Client: The target is Replication factor C subunit 5 from lamiids, possibly a single domain of it: MQSTHMASQQITEEAVYLCTGNPLPKDIEQISYWLLNEPFAISCKRISEIKTRKGLALVDIVREVTMFVFKIKMPADVRVQLINEMADVEYRLTFGCNDKLQLGSLISAFTRARSALVAAAK

The starting minibinder is: GASALRRRLKDLLKRALLAEDVDRALERFAALANEDEEAADEIFEIFFEVFAEFDDELDDDLKRRFVRFFLRIFRLIRLLRRRRRRRSQ

Predicted complex (target, then binder):
């Protein structure tokens, strides 16, 4: 998958992203990879770690990951269900709900989507 | 019928992407989805079509506005579908 970093001028770009509070594209790619490929416990640990270390807001992560999901090929019913659950998480986060619970909900949504993708592939 | 509805929805979505007042665009979209259940069913597919058409042309700020608008309207569509189980007020 895409492991290319935005290397050219990255110091300036990273400063702009950090000043505006936007997650770096490379971090979103990493988080999306974990959500799509790793078990719940691994995803929970690694996303929590990067979120804390880089001071990311979970709501911003959800919004950026949604953009990534738009680009993934998957059956329409699977994508609709995943997006429904992500929209609920986004809403609850704007309402001030607990980040740890919503991270669990986000990861669970992807776990269910992955199971549905495996079932559809048969 | 469905072709005219799809064109109206794409036009509304394109205006929402360009508008500075996302709330007004959201209100128009919600009104259309509320009056026409077929429109509510079509909105999901139209959002992906519009995003695919503009992916190379949208800067990151517009893409973020698109996603935030999409998540809010998608949630509204779900609430409208639940409305099929009407309740007395």
């Amino acid at each position: 998958m895409q492991s290319t970093h935005m290397a050219s001028q990255q110091i300036t770009e990273e400063a702009v992203y950090l000043c505006t509070g936007n997650p770096l594209p490379k971090d979103i790619e990493q988080i999306s990879y974990w959500l799509l490929n790793e078990p719940f416990a691994i995803s929970c640990k690694r996303i929590s770690e990067i979120k804390t270390r880089k001071g990311l807001a979970l709501v911003d992560i959800v919004r950026e990951v949604t953009m990534f999901v738009f680009k993934i090929k998957m059956p329409a019913d699977v994508r609709v269900q995943l997006i429904n659950e992500m929209a609920d998480v986004e809403y609850r986060l704007t309402f001030g709900c607990n980040d740890k619970l919503q991270l669990g909900s986000l990861i669970s949504a992807f776990t269910r989507a992955r199971s549905a993708l495996v079932a559809a592939a048969k | 019928g469905a072709s005219a509805l799809r064109r109206r929805l794409k036009d509304l979505l394109k205006r929402a992407l360009l508008a500075e007042d996302v709330d007004r665009a959201l209100e128009r979209f919600a009104a259309l989805a509320n009056e026409d259940e077929e429109a509510a069913d079509e909105i999901f597919e139209i959002f992906f079509e519009v995003f695919a058409e503009f992916d190379d042309e949208l800067d990151d700020d517009l893409k973020r506005r698109f996603v935030r608008f999409f998540l809010r309207i998608f949630r509204l569509i779900r609430l409208l579908r639940r409305r099929r189980r009407r309740r007395s007020q």

Consultant: All the structures and binding effects we discuss are computed, not measured.

Client: The first candidate mutates the binder's Phe44, in helix 3, to give Phe44Ile. The starting design has no reliable pose to show contacts. Does the candidate outperform it?

Consultant: No, predicted binding is on par. There is still no reliable pose, so the starting design remains the template.

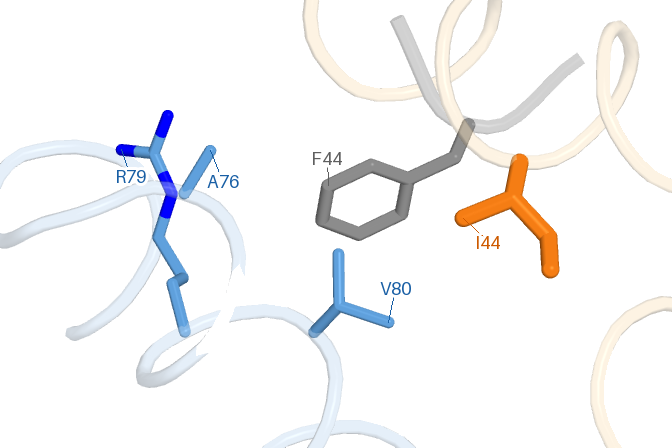
Phe44Ile near target Ala76, Arg79 and Val80, with the old side chain gray, the new one orange and target residues blue. Each close-up shows one of several predicted models, with close polar atoms joined by dashes; the text goes by what most predictions agree on, which may be fewer bonds.

Client: How does Phe70Ala, in the binder's helix 4, affect recognition? Its original contacts are likewise unknown.

Consultant: Predicted recognition improves greatly, making this the template. A pose emerges with binder Ala70 against the target's own Phe70. The bulky binder ring probably kept the surfaces from meeting.

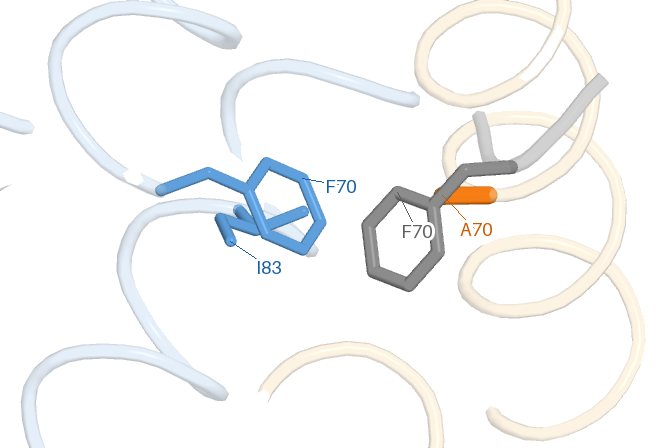
Phe70Ala with target Phe70 and Ile83.

Client: Would Phe44Tyr, Phe48Leu, Phe74Trp and Arg75Tyr together compromise the hold? The three phenylalanines all touch target Val80. Phe48 also meets target Phe70, Arg79 and Ile83, Phe74 meets Ile83 and Asn84, and Arg75 meets Tyr91.

Consultant: Yes, the predicted hold is far weaker, with no dependable pose. Reshaping so much of a hydrophobic patch may spoil its fit, but no single mutation can be blamed.

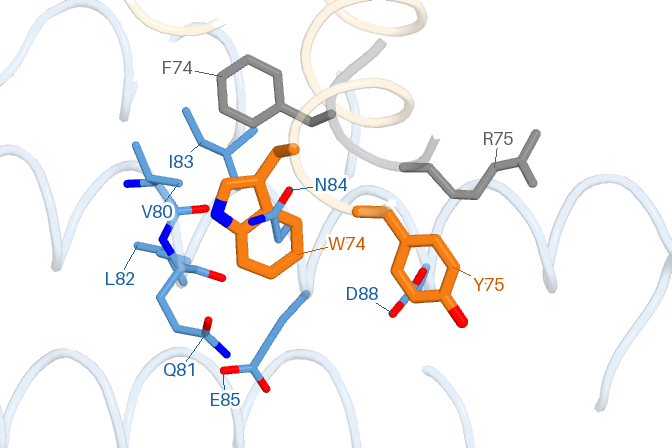
Phe74Trp and Arg75Tyr laid onto the template's pose, with target residues including Val80, Ile83, Asn84 and Asp88.

Client: Does Phe74Gln alone, replacing the ring against target Val80, Ile83 and Asn84, outperform the template?

Consultant: No, it is predicted to underperform badly. Gln74 hydrogen-bonds to Asn84 but leaves Val80 and Ile83, and neighboring contacts shift. A polar bond apparently cannot replace that nonpolar packing.

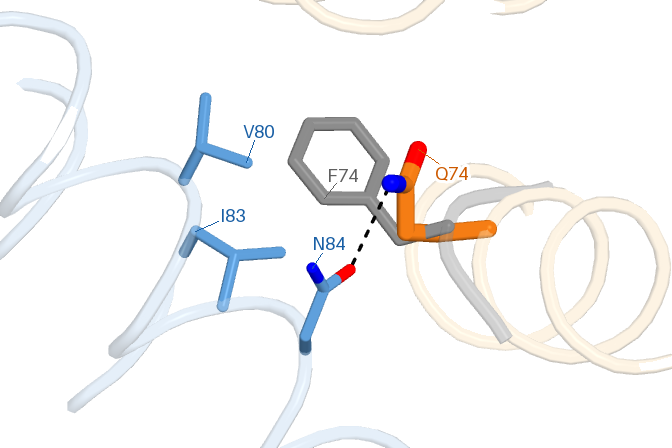
Phe74Gln with target Val80, Ile83 and Asn84.

Client: What does Asp56Ala do to recognition? This binder loop residue has no lasting target contact.

Consultant: Recognition looks essentially the same in the prediction. Alanine makes no lasting contact either, so the template stays.

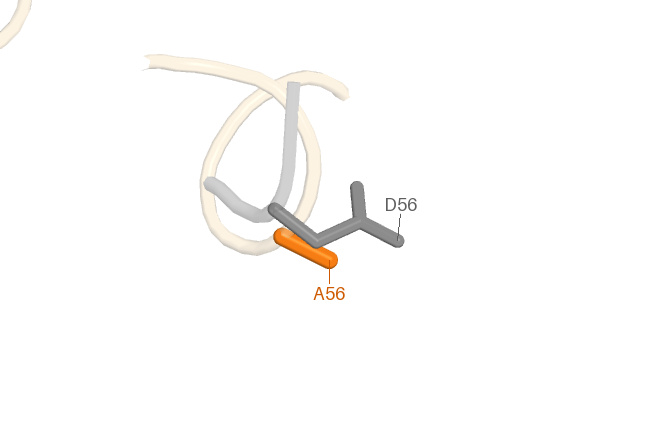
Asp56Ala, with no target residue near enough to draw.

Client: Would Phe66Tyr, Arg68Lys, Ala70Phe and Arg78Ser loosen the hold? Binder Phe66 and Ala70 touch target Phe70, and Arg68 lies against the like-charged target Arg63. Arg78 hydrogen-bonds to the backbone of target Asn84 and forms a salt bridge with Asp88.

Consultant: Very likely: predicted binding falls sharply, and no clear pose survives. Restoring the ring at binder position 70 is a natural suspect, though the others may contribute.

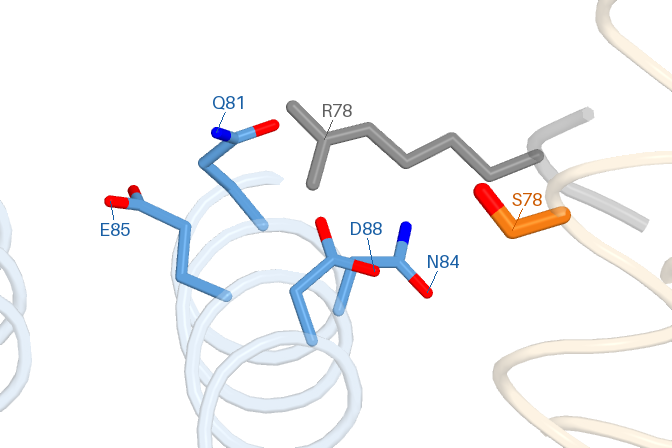
Arg78Ser with target Gln81, Asn84, Glu85 and Asp88.

Client: Take Asp11Arg, Phe44Ile, Phe47His and Asp60Glu. Asp11, in helix 1, has no stable contact, Phe44 touches target Val80, Phe47 touches target Phe70, and Asp60 hydrogen-bonds to target Tyr17. Does this candidate beat the template?

Consultant: Yes, it is predicted to bind better, and all four carry forward. Ile44 keeps Val80, His47 only grazes Phe70, Glu60 brushes Tyr17 and Met67, and Arg11 stays unengaged. Binder Phe74 also loses Val80. These contacts don't explain the gain.

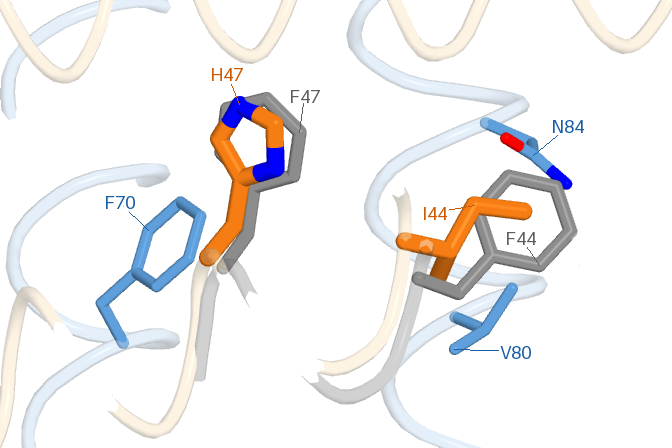
Phe44Ile and Phe47His with target Phe70, Val80 and Asn84.

Client: Binder Phe74 now rests on target Ile83. How does Phe74His affect recognition?

Consultant: Predicted recognition suffers greatly. His74 keeps Ile83 and hydrogen-bonds to target Asn84, while binder Phe48 loses target Val80. As with glutamine, a more polar side chain seems a poor substitute here, even one with a ring.

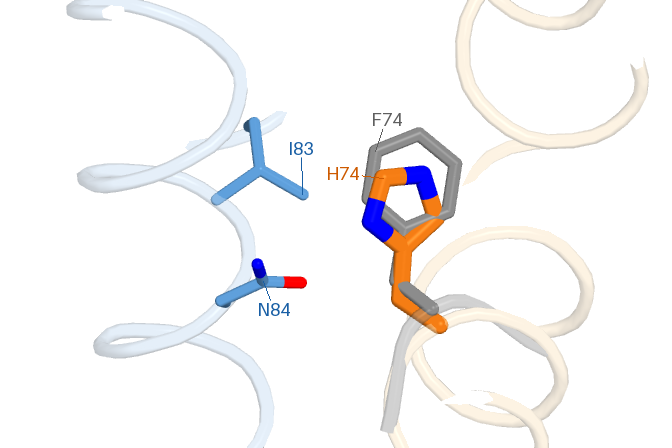
Phe74His with target Ile83 and Asn84.

Client: Would Leu71Phe compromise the hold? This helix 4 leucine sits against target Thr66, Ala87 and Glu90.

Consultant: Yes, the modelled hold weakens severely. Phe71 keeps those neighbors and adds target Val62, Arg63, Ile83 and Met86. More contact need not mean better fit: the ring may crowd a site that suits leucine.

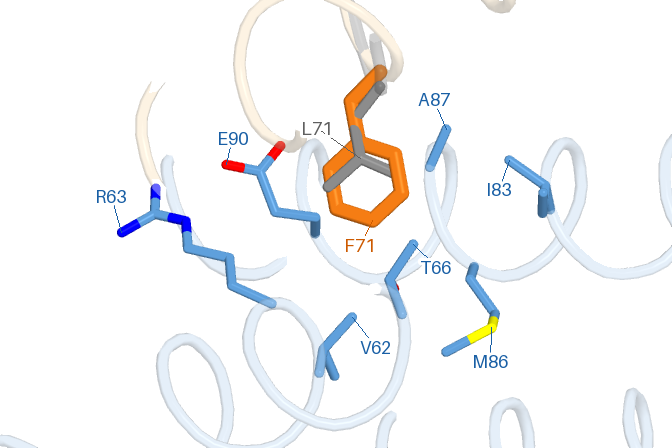
Leu71Phe with target Val62, Arg63, Thr66, Ile83, Met86, Ala87 and Glu90.

Client: Binder Lys63 lies on target Met67, near the like-charged target Lys71. Is Lys63Met an improvement?

Consultant: No, predicted performance is on par, and the lysine stays. Methionine keeps the Met67 contact and removes the charge, suggesting the repulsion costs little.

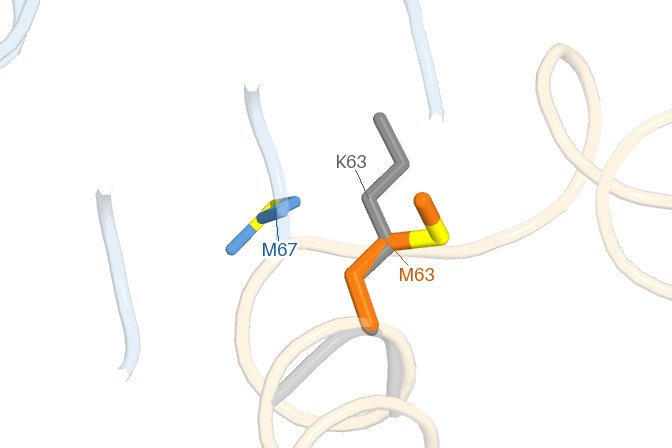
Lys63Met with target Met67.

Client: What does Arg64Ile do to recognition? The binder's arginine touches target Asn22 and forms a salt bridge with target Glu64.

Consultant: Recognition is predicted to suffer. Ile64 moves onto target Met67, giving up both contacts, and binder Glu60 ends up near target Glu64. Trading an attraction for a repulsion probably outweighs the new packing.

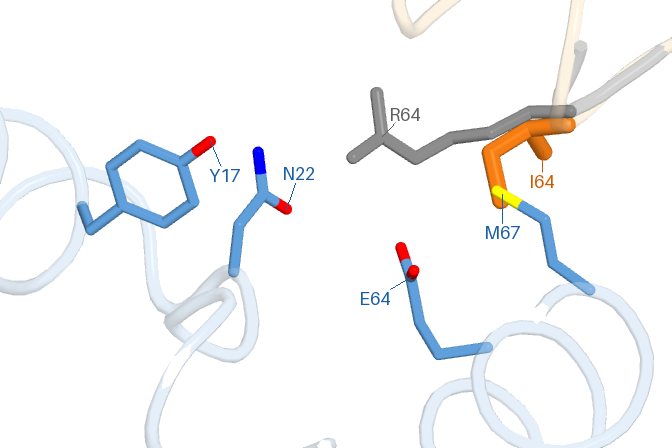
Arg64Ile with target Tyr17, Asn22, Glu64 and Met67.

Client: Would Asp55Glu, at a binder loop position with no lasting contact, weaken the hold?

Consultant: Unlikely; the predicted hold stays about the same. The longer glutamate just reaches target Lys71, apparently too lightly to matter, and is not kept.

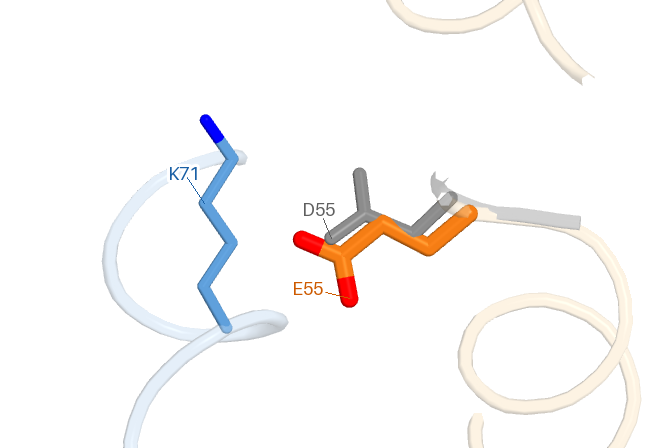
Asp55Glu with target Lys71.

Client: Consider Arg15Glu, Arg24Gly, Glu60Ile and Phe69Ile. Of the original residues, only Glu60 meets the target, brushing Tyr17 and Met67. Does this candidate outperform the template?

Consultant: Yes, predicted binding is better, and it becomes the template. Ile60 settles against target Met67, and binder Phe74 gains target Phe70, while the other three mutated positions remain unengaged. Nonpolar isoleucine plausibly suits methionine better than glutamate does, but its share of the gain is not isolated.

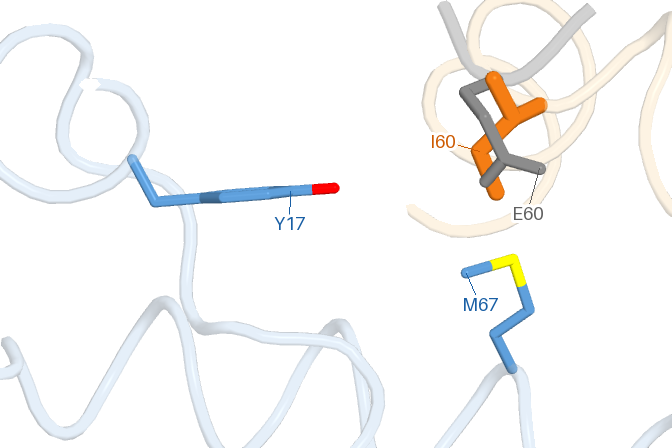
Glu60Ile with target Tyr17 and Met67.

Client: How do His47Trp, Phe48Val, Leu71Glu and Phe74Leu affect recognition? His47 grazes target Phe70, and Phe48 and Phe74 both contact target Phe70 and Ile83. Phe48 also reaches Arg79 and Val80, while Leu71 meets Thr66, Ala87 and Glu90.

Consultant: Predicted recognition suffers heavily, with no trustworthy pose. Shrinking two central rings could leave gaps, and a glutamate could repel target Glu90, though these effects cannot be separated.

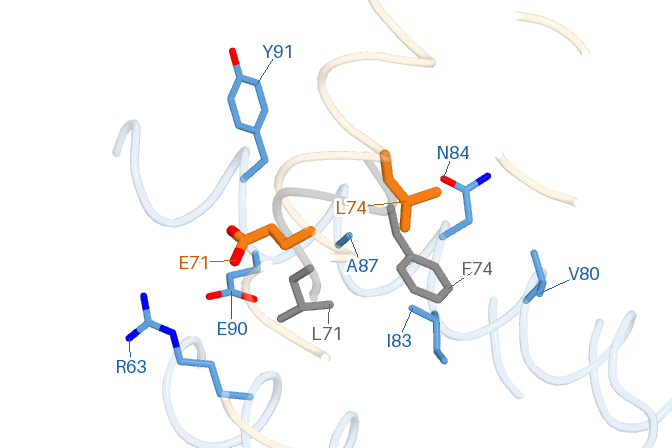
Leu71Glu and Phe74Leu with target residues including Ile83, Ala87, Glu90 and Tyr91.

Client: Would Arg78Gly compromise the hold? That arginine bonds to the backbone of target Asn84 and pairs with Asp88.

Consultant: Unlikely; the computed hold is about the same, and the template stays. Glycine loses those contacts, while binder Arg75 gains target Ala87. This salt bridge seems dispensable, perhaps because water competes for it at the interface edge.

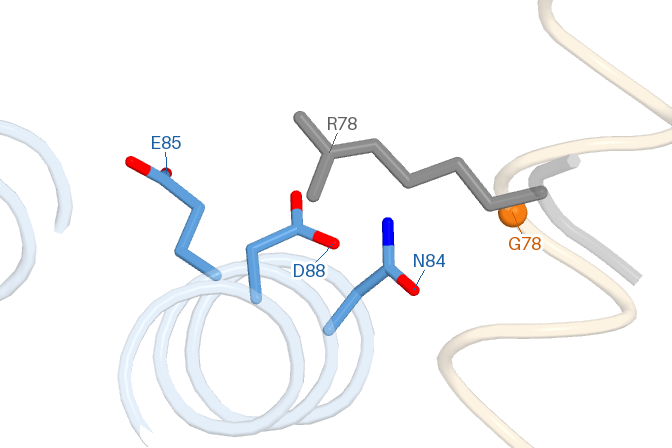
Arg78Gly with target Asn84, Glu85 and Asp88.

Client: Do Ile60Phe, Phe66Ile, Ala70Phe and Arg75Asp beat the template? Ile60 touches target Met67, Phe66 and Ala70 touch target Phe70, and Arg75 touches target Tyr91.

Consultant: No, predicted binding is far worse, without a credible pose. Phenylalanine at binder position 70 again accompanies an unsettled complex, consistent with obstruction, though the other mutations may share responsibility.

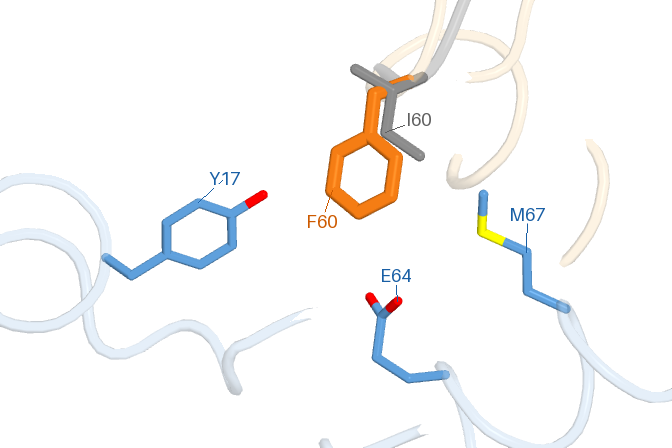
Ile60Phe with target Tyr17, Glu64 and Met67.

Client: Which design is best overall?

Consultant: The template carrying Asp11Arg, Arg15Glu, Arg24Gly, Phe44Ile, Phe47His, Asp60Ile, Phe69Ile and Phe70Ala. It is predicted to bind far better than the starting design, with a confidently modelled interface: GASALRRRLKRLLKEALLAEDVDGALERFAALANEDEEAADEIIEIHFEVFAEFDDELDIDLKRRFVRIALRIFRLIRLLRRRRRRRSQ

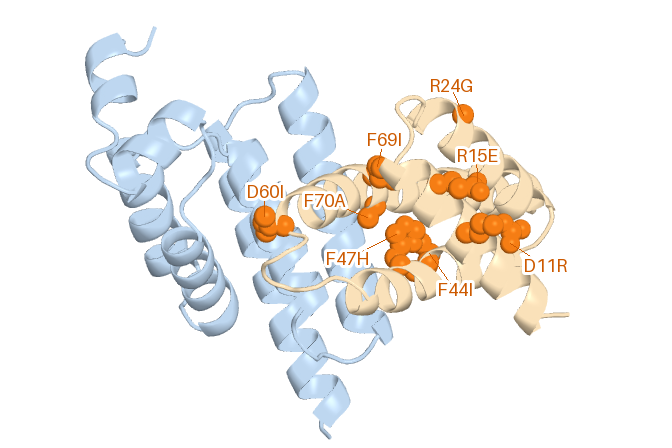
The whole final complex, with the target pale blue, the binder pale orange and side chains that differ from the start as orange spheres.

Client: What does this target want from a binder?

Consultant: The predictions favor a largely nonpolar face, built from helices 3 and 4, over target Met67, Phe70, Val80 and Ile83. They favor small alanine at binder position 70 against target Phe70, phenylalanine at 74 against Ile83, and leucine at 71 against Thr66, Ala87 and Glu90. Binder Ile44, Phe48, Phe51, Ile60, Phe66 and Val67 complete that face, though their individual contributions are less certain.

Among charged binder residues, they favor keeping Arg64 paired with target Glu64, whereas Lys63, Arg78 and loop positions 55 and 56 tolerate the mutations tried. They disfavor phenylalanine at binder positions 70 and 71, and polar side chains at 74, even ones that gain a hydrogen bond.